# Nanobody replacements against a Microbacterium NifU C-terminal domain protein

The nanobody covered a mostly helical surface, rich in valine and methionine and bordered by a lysine and an aspartate, on the NIF system FeS cluster assembly NifU C-terminal domain-containing protein from Microbacterium. All structures and outcomes here were computed, and none was tested experimentally.

Target sequence: MTTTLDDLQKMLSVDGYTLSVETDQDRTNAVITAGEGICSDCLVPKVVLTGMLAKALDVPADKISLEYPDDQTH

Starting nanobody: EVQLVESGGGLVQPGGSLTLSCAASGFTISEAYMAWYRQAPGKKRELVAGVDDDGETLYMDSVKGRFTISRDNAKNSVYLQMNSLRAEDTAVYYCAAIILTGRIREYWGQGTLVTVSS

In silico complex, binder last:
């Protein structure tokens, strides 16, 4: 049984994260945003979540660009 | 209750080898993403190696070719074989599990110290 994109979006939303995915031609662009008051640096490593997305979308992981809510905060 | 217990840390000379063990309870490791992290003094915790539920492995570049993650489903345990150890490998090593049960949950052990020193 394979975890679907809808499953991933639902699981992330339980903790206050929104996953948006847009696919054009050869690119998959995924963005996770954190809701108000939600920890922006508490997600699992990108490589792990990118792997889950690759399986859910049936695309190679190296064709996925994943942005985390804390990418712009340091 | 999910528990992860690390063991096998210690003092080792540069170039030496060490095997870390992680005994898991409260879940079946073959259904989880199992990982090793490390945290050196004054540094952020970083992913070292992982194995997913399909058995596919990943490694940080700095440890590729020297470290091997493996699992023993019968013992519900995960291992990290560390060879050709260097001073910069000195850290507390943590076993972690990422479990997908309606949400993405990450669980951690208490850590085991590895010191690489002459």
């Amino acid at each position: 049984m394979t975890t679907t994109l809808d499953d991933l979006q639902k699981m992330l939303s339980v903790d206050g994260y929104t996953l948006s995915v847009e696919t054009d031609q050869d690119r998959t662009n995924a963005v996770i945003t954190a809701g108000e008051g939600i920890c922006s640096d508490c997600l699992v490593p990108k490589v792990v979540l990118t792997g889950m997305l690759a399986k859910a979308l049936d695309v190679p992981a190296d064709k996925i660009s994943l942005e985390y809510p804390d990418d712009q905060t340091h | 209750e999910v528990q992860l217990v690390e063991s096998g840390g210690g003092l080792v000379q540069p170039g030496g080898s060490l095997t870390l063990s992680c005994a898991a309870s409260g879940f079946t490791i073959s259904e989880a993403y199992m990982a090793w992290y490390r945290q050196a003094p004054g540094k952020k915790r970083e992913l070292v190696a992982g194995v997913d539920d399909d058995g596919e492995t990943l490694y940080m570049d700095s440890v590729k070719g020297r470290f091997t993650i493996s699992r023993d489903n019968a013992k519900n345990s995960v291992y990290l074989q560390m060879n050709s150890l260097r001073a910069e490998d000195t850290a507390v090593y943590y076993c972690a599990a990422i479990i997908l049960t309606g949400r993405i949950r990450e669980y951690w052990g208490q850590g085991t110290l590895v010191t690489v020193s002459s």

Numbering is sequential along each chain and follows no antibody scheme. Every replacement was in the binder, and each mutant was made from and compared with the reference, the best design up to that point.

## Asp54→Leu and Leu58→Asp

With Asp54→Leu and Leu58→Asp in CDR2, predicted affinity fell sharply. Asp54 had formed a salt bridge with target Lys55, and Leu58 had rested on target Val47. The mutant could not be placed reliably, perhaps because it both removed a charge pair and put a carboxylate against a nonpolar group.

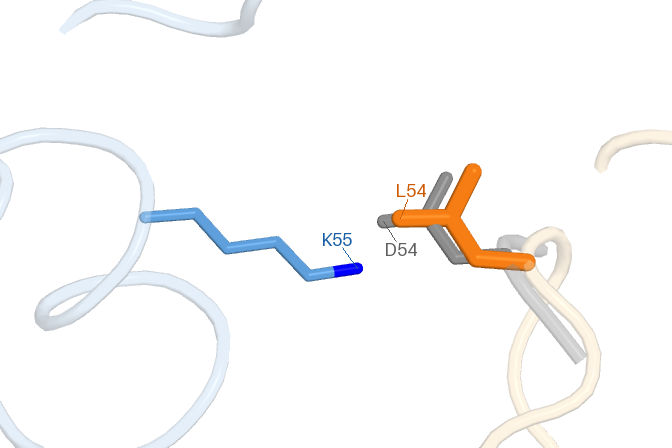
Asp54→Leu is overlaid on the reference pose near target Lys55, with the old side chain gray, the new one orange and the target blue. Dashes in these pictures mark polar contacts in a single prediction; only those that persist from model to model count as bonds in the text.

## Asp52→Asn and Ile104→Gln

Pairing Asp52→Asn in CDR2 with Ile104→Gln in CDR3 ranked far worse. Asp52 had also bridged to target Lys55, while Ile104 had lain against target Met11 and Leu12. No dependable pose emerged, and either the lost charge or the amide among hydrophobic residues could have been responsible.

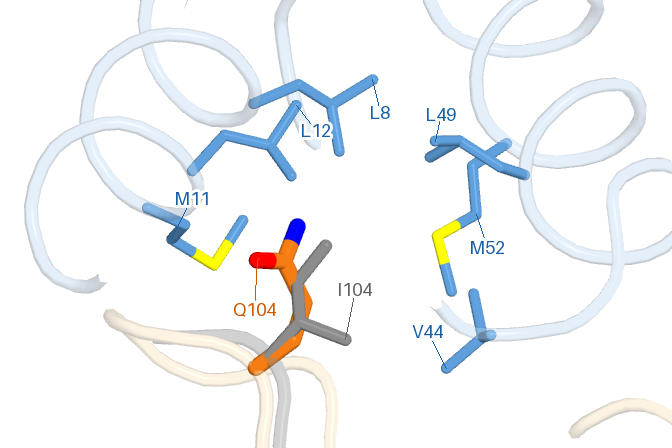
Ile104→Gln is overlaid on the reference pose among target residues including Met11, Leu12 and Met52.

## Arg103→Tyr and Glu106→Ile

Predicted binding was weaker after Arg103→Tyr and Glu106→Ile in CDR3. Arg103 had leaned on target Val14 and paired with target Asp15, whereas Glu106 had only grazed target Val44 and Pro45. Losing the salt bridge was a plausible cause, although the new pose was uncertain.

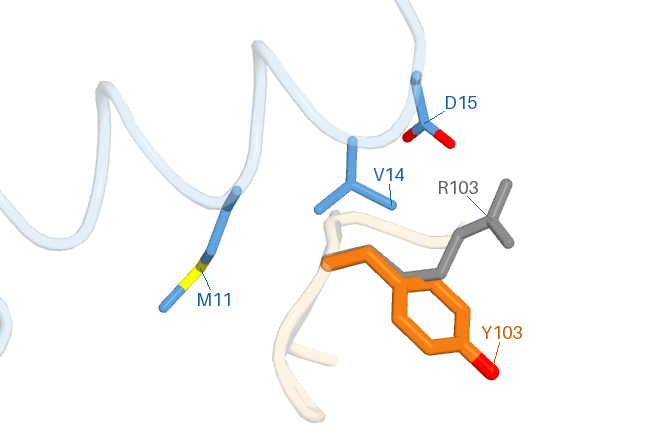
Arg103→Tyr is shown with target Met11, Val14 and Asp15.

## Ile98→Leu

Ile98→Leu, alone in CDR3, ranked far worse. Ile98 had packed against target Val44 and Val48, and the mutant had no trustworthy placement. Leucine matches isoleucine in size and is similarly hydrophobic, so the β-branched shape probably mattered, either for fit or for loop conformation.

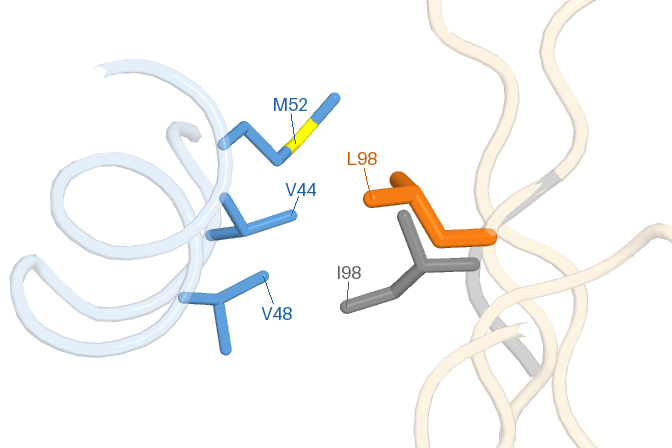
Ile98→Leu appears beside target Val44, Val48 and Met52.

## Ile29→Val and Thr101→Asp

Predicted affinity rose with Ile29→Val in CDR1 and Thr101→Asp in CDR3, and both were carried forward. Position 29 made no lasting target contact before or after, and position 101 gained only a faint one with target Met11. These contacts did not explain the improvement.

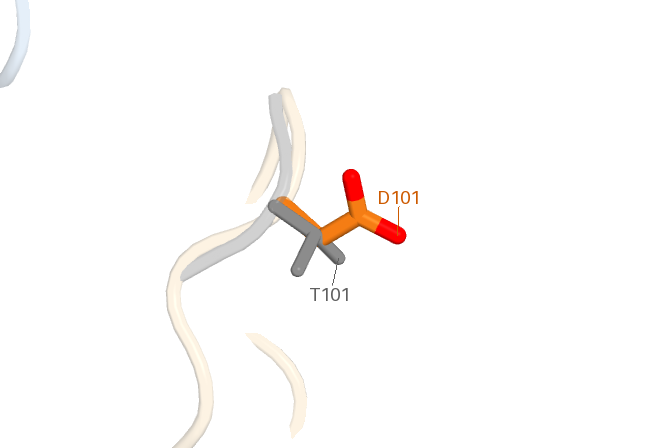
Thr101→Asp is shown with no target residue near enough to draw.

## Glu106→Thr

The Glu106→Thr mutant ranked better and became the reference. Both side chains merely brushed target Val44, leaving the cause unclear. A small, neutral residue may have suited this nonpolar edge better than a long, charged one.

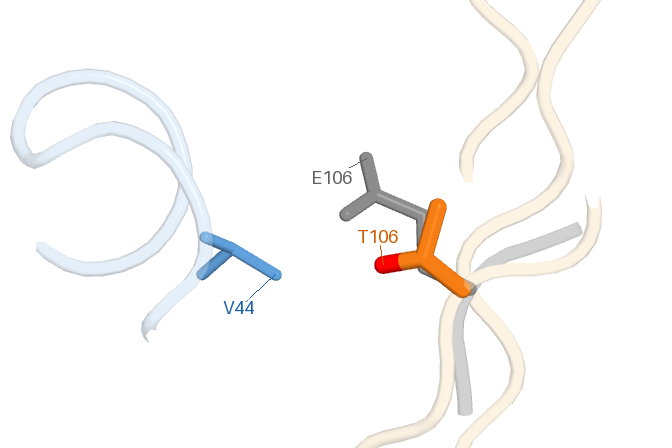
Glu106→Thr is drawn next to target Val44.

## Asp54→Asn

Asp54→Asn weakened predicted binding. The salt bridge to target Lys55 dwindled to a marginal contact. Because asparagine keeps nearly the same shape, the result suggested that the negative charge itself was useful.

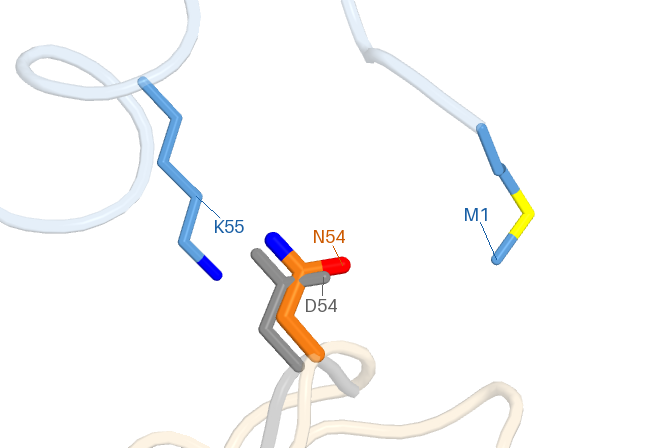
Asp54→Asn appears with target Met1 and Lys55.

## Tyr33→Thr and Leu58→Phe

Together, Tyr33→Thr in CDR1 and Leu58→Phe in CDR2 gave stronger predicted binding, and both entered the reference. Thr33 kept the tyrosine's contact with target Val48. Phe58 covered target Val47 and Val48, where leucine had reached only the former, and binder Asp54 added packing against target Lys55. The smaller residue at 33 may have made room for the ring, but neither replacement was tried alone.

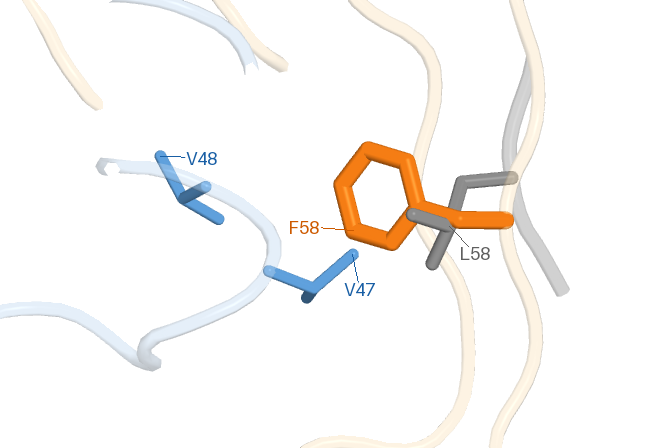
Leu58→Phe is shown with target Val47 and Val48.

## Leu100→Lys and Gly102→Tyr

Leu100→Lys with Gly102→Tyr in CDR3 lowered predicted affinity steeply. Leu100 had sat against target Met11 and Met52, and Gly102 had skimmed target Met11 and Val14. The mutant's binding mode was unresolved, but burying a lysine charge against two methionines would likely be costly.

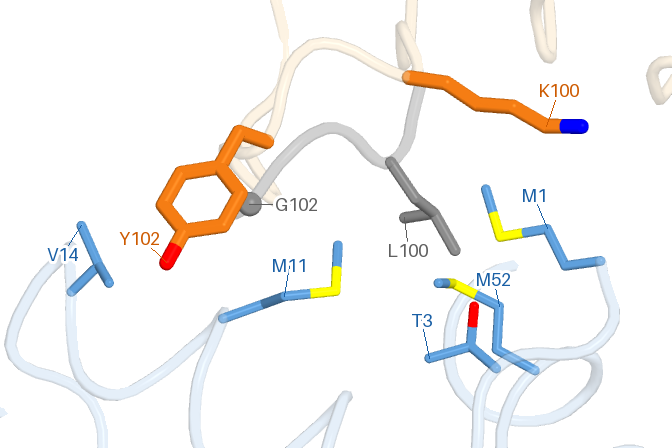
Leu100→Lys and Gly102→Tyr appear with target residues including Met11, Val14 and Met52.

## Asp52→Leu and Ile104→Arg

The mutant carrying Asp52→Leu and Ile104→Arg ranked far worse. Leucine could not reproduce the salt bridge to target Lys55, and arginine brought a charge where isoleucine had met target Leu12. Either might explain why no reliable complex was obtained.

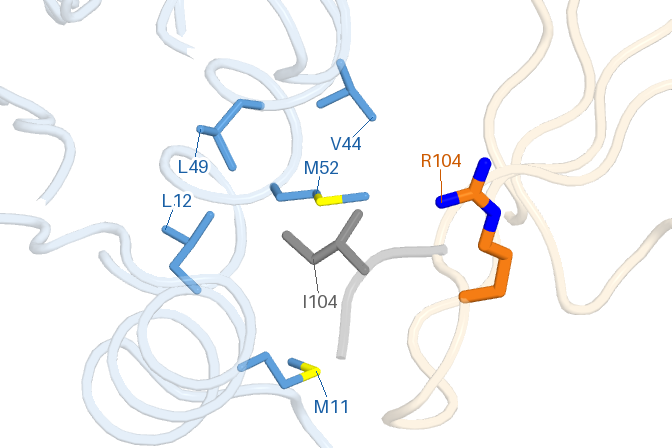
Ile104→Arg is overlaid on the reference pose near target Met11, Leu12, Val44, Leu49 and Met52.

## Gly102→Tyr

Gly102→Tyr alone left predicted affinity about level and was not kept. The ring packed on target Val14, which glycine had scarcely reached, and binder Ile104 picked up target Met11, without evident benefit. This tolerance pointed to Lys100 as the main liability in the earlier pair.

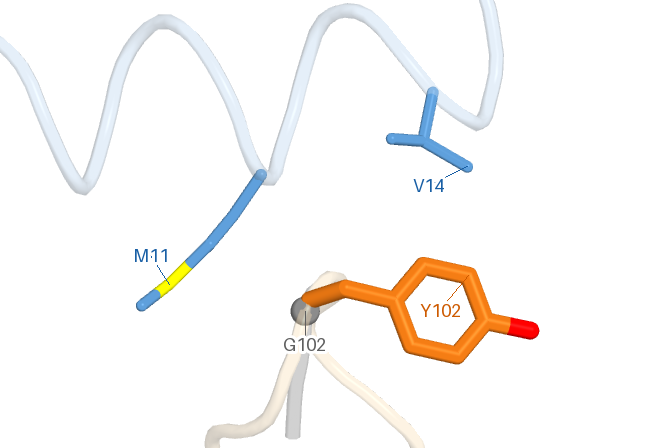
Gly102→Tyr is drawn beside target Met11 and Val14.

## Asp52→Asn and Ile104→Met

Predicted affinity fell with Asp52→Asn and Ile104→Met. Asn52 retained only a slight contact with target Lys55 in place of the salt bridge. Met104 lay against target Val44 and Met52 instead of Leu12. The lost charge, the shifted packing or both may have contributed.

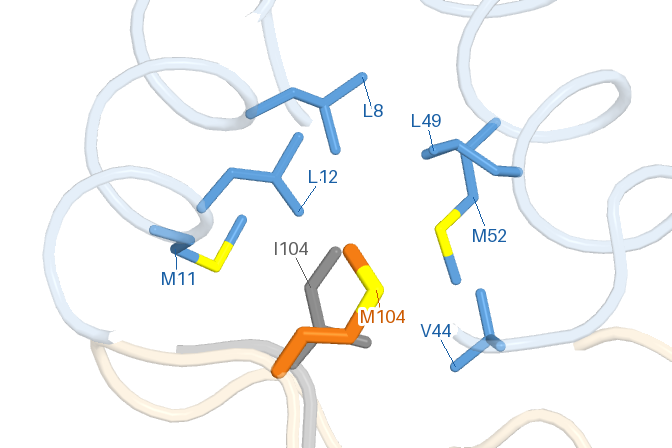
Ile104→Met appears among target residues including Leu12, Val44 and Met52.

## Ile104→Asp

Ile104→Asp made predicted binding much weaker. The isoleucine had packed against target Leu12, and the mutant found no convincing pose. This single replacement supported the inference that the hydrophobic surroundings of position 104 could not compensate for stripping water from a charged group.

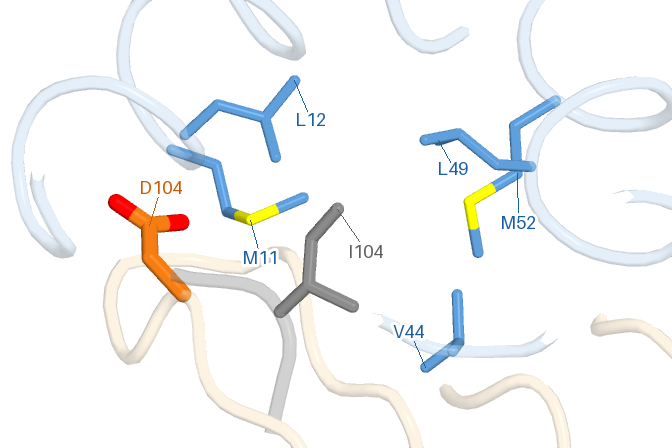
Ile104→Asp is shown with target Met11, Leu12, Val44, Leu49 and Met52.

## Phe58→Leu and Thr106→Gln

Combining Phe58→Leu with Thr106→Gln ranked far worse. Leu58 held on to target Val47 but lost Val48, while Gln106 pressed on target Val44 more than threonine had. Leucine may have covered too little surface now that binder position 33 was small, though a penalty from glutamine could not be excluded.

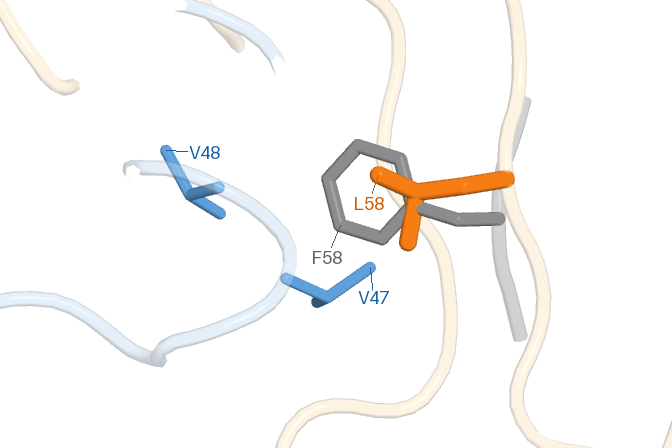
Phe58→Leu is drawn with target Val47 and Val48.

## Ile98→Trp and Arg103→Tyr

A large fall in predicted affinity followed Ile98→Trp and Arg103→Tyr. The mutant could not be positioned with confidence. Tryptophan was probably too bulky for isoleucine's place on target Val44 and Val48, and tyrosine lacked the charge that had paired arginine with target Asp15.

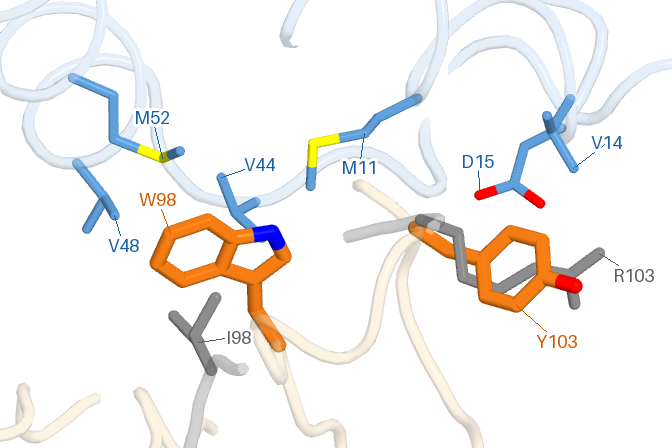
Ile98→Trp and Arg103→Tyr appear with target residues including Asp15, Val44 and Val48.

## Leu100→Phe and Gly102→Phe

With Leu100→Phe and Gly102→Phe, the mutant ranked about the same, so the reference stood. Phe100 kept target Met11 and Met52 and added Leu8 and Val48. Phe102 only grazed target Lys10, Met11 and Val14, and binder Ile104 gained target Met11. The methionine patch seemed to accept a larger hydrophobic group without rewarding it.

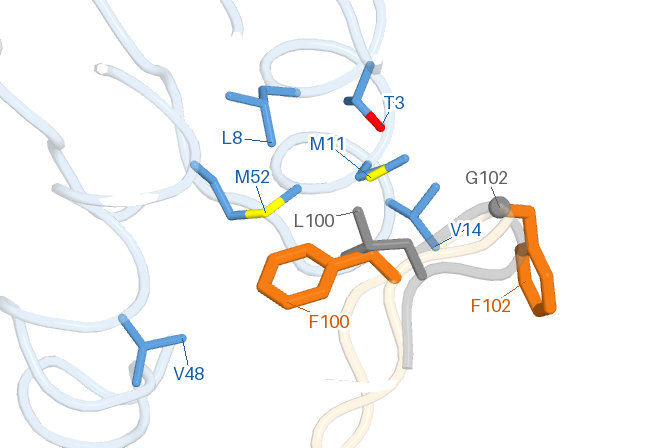
Leu100→Phe and Gly102→Phe are shown with target residues including Leu8, Met11, Val14 and Met52.

## Gly102→Trp and Arg103→Ile

Gly102→Trp plus Arg103→Ile gave weaker predicted binding. Trp102 settled on target Val14, and binder Leu100 and Ile104 gained target Thr3 and Met11, respectively. Ile103 still touched target Val14 and Asp15 but formed no salt bridge. Since other aromatics had been tolerated at 102, the missing arginine was the likelier cause.

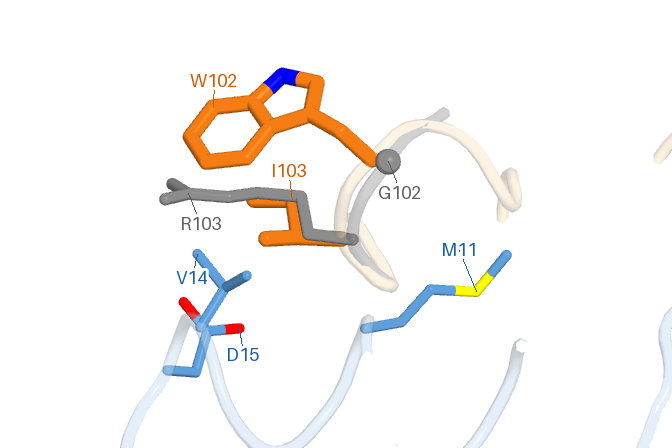
Gly102→Trp and Arg103→Ile appear beside target Met11, Val14 and Asp15.

## The resulting design and the target's preferences

The best design carried Ile29→Val, Tyr33→Thr, Leu58→Phe, Thr101→Asp and Glu106→Thr. It ranked far better than the start, and its interface was predicted with confidence.

Final nanobody: EVQLVESGGGLVQPGGSLTLSCAASGFTVSEATMAWYRQAPGKKRELVAGVDDDGETFYMDSVKGRFTISRDNAKNSVYLQMNSLRAEDTAVYYCAAIILDGRIRTYWGQGTLVTVSS

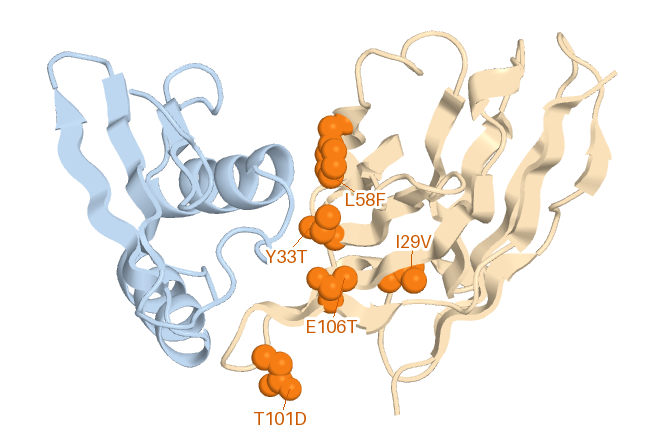
The final complex shows the target in pale blue and the binder in pale orange, with the replaced side chains as orange spheres.

The predictions favored a hydrophobic center. Binder Ile98, together with the Thr33 and Phe58 pair, covered target Val44, Val47 and Val48, while binder framework residues Tyr37 and Leu47 met target Pro45. Leucine or phenylalanine at 100 suited target Met11 and Met52, and isoleucine at 104 suited target Leu12. At the edges, they favored complementary charges: binder Asp52, Asp53 and Asp54 around target Lys55, and binder Arg103 opposite target Asp15. Threonine was preferred to glutamate at 106, and extra bulk at 102 brought no evident gain.

The changes to avoid, by these predictions, were removing the salt bridges, reshaping Ile98, and putting charged or polar groups at 58, 100 or 104, although the evidence at 58 and 100 came from paired replacements.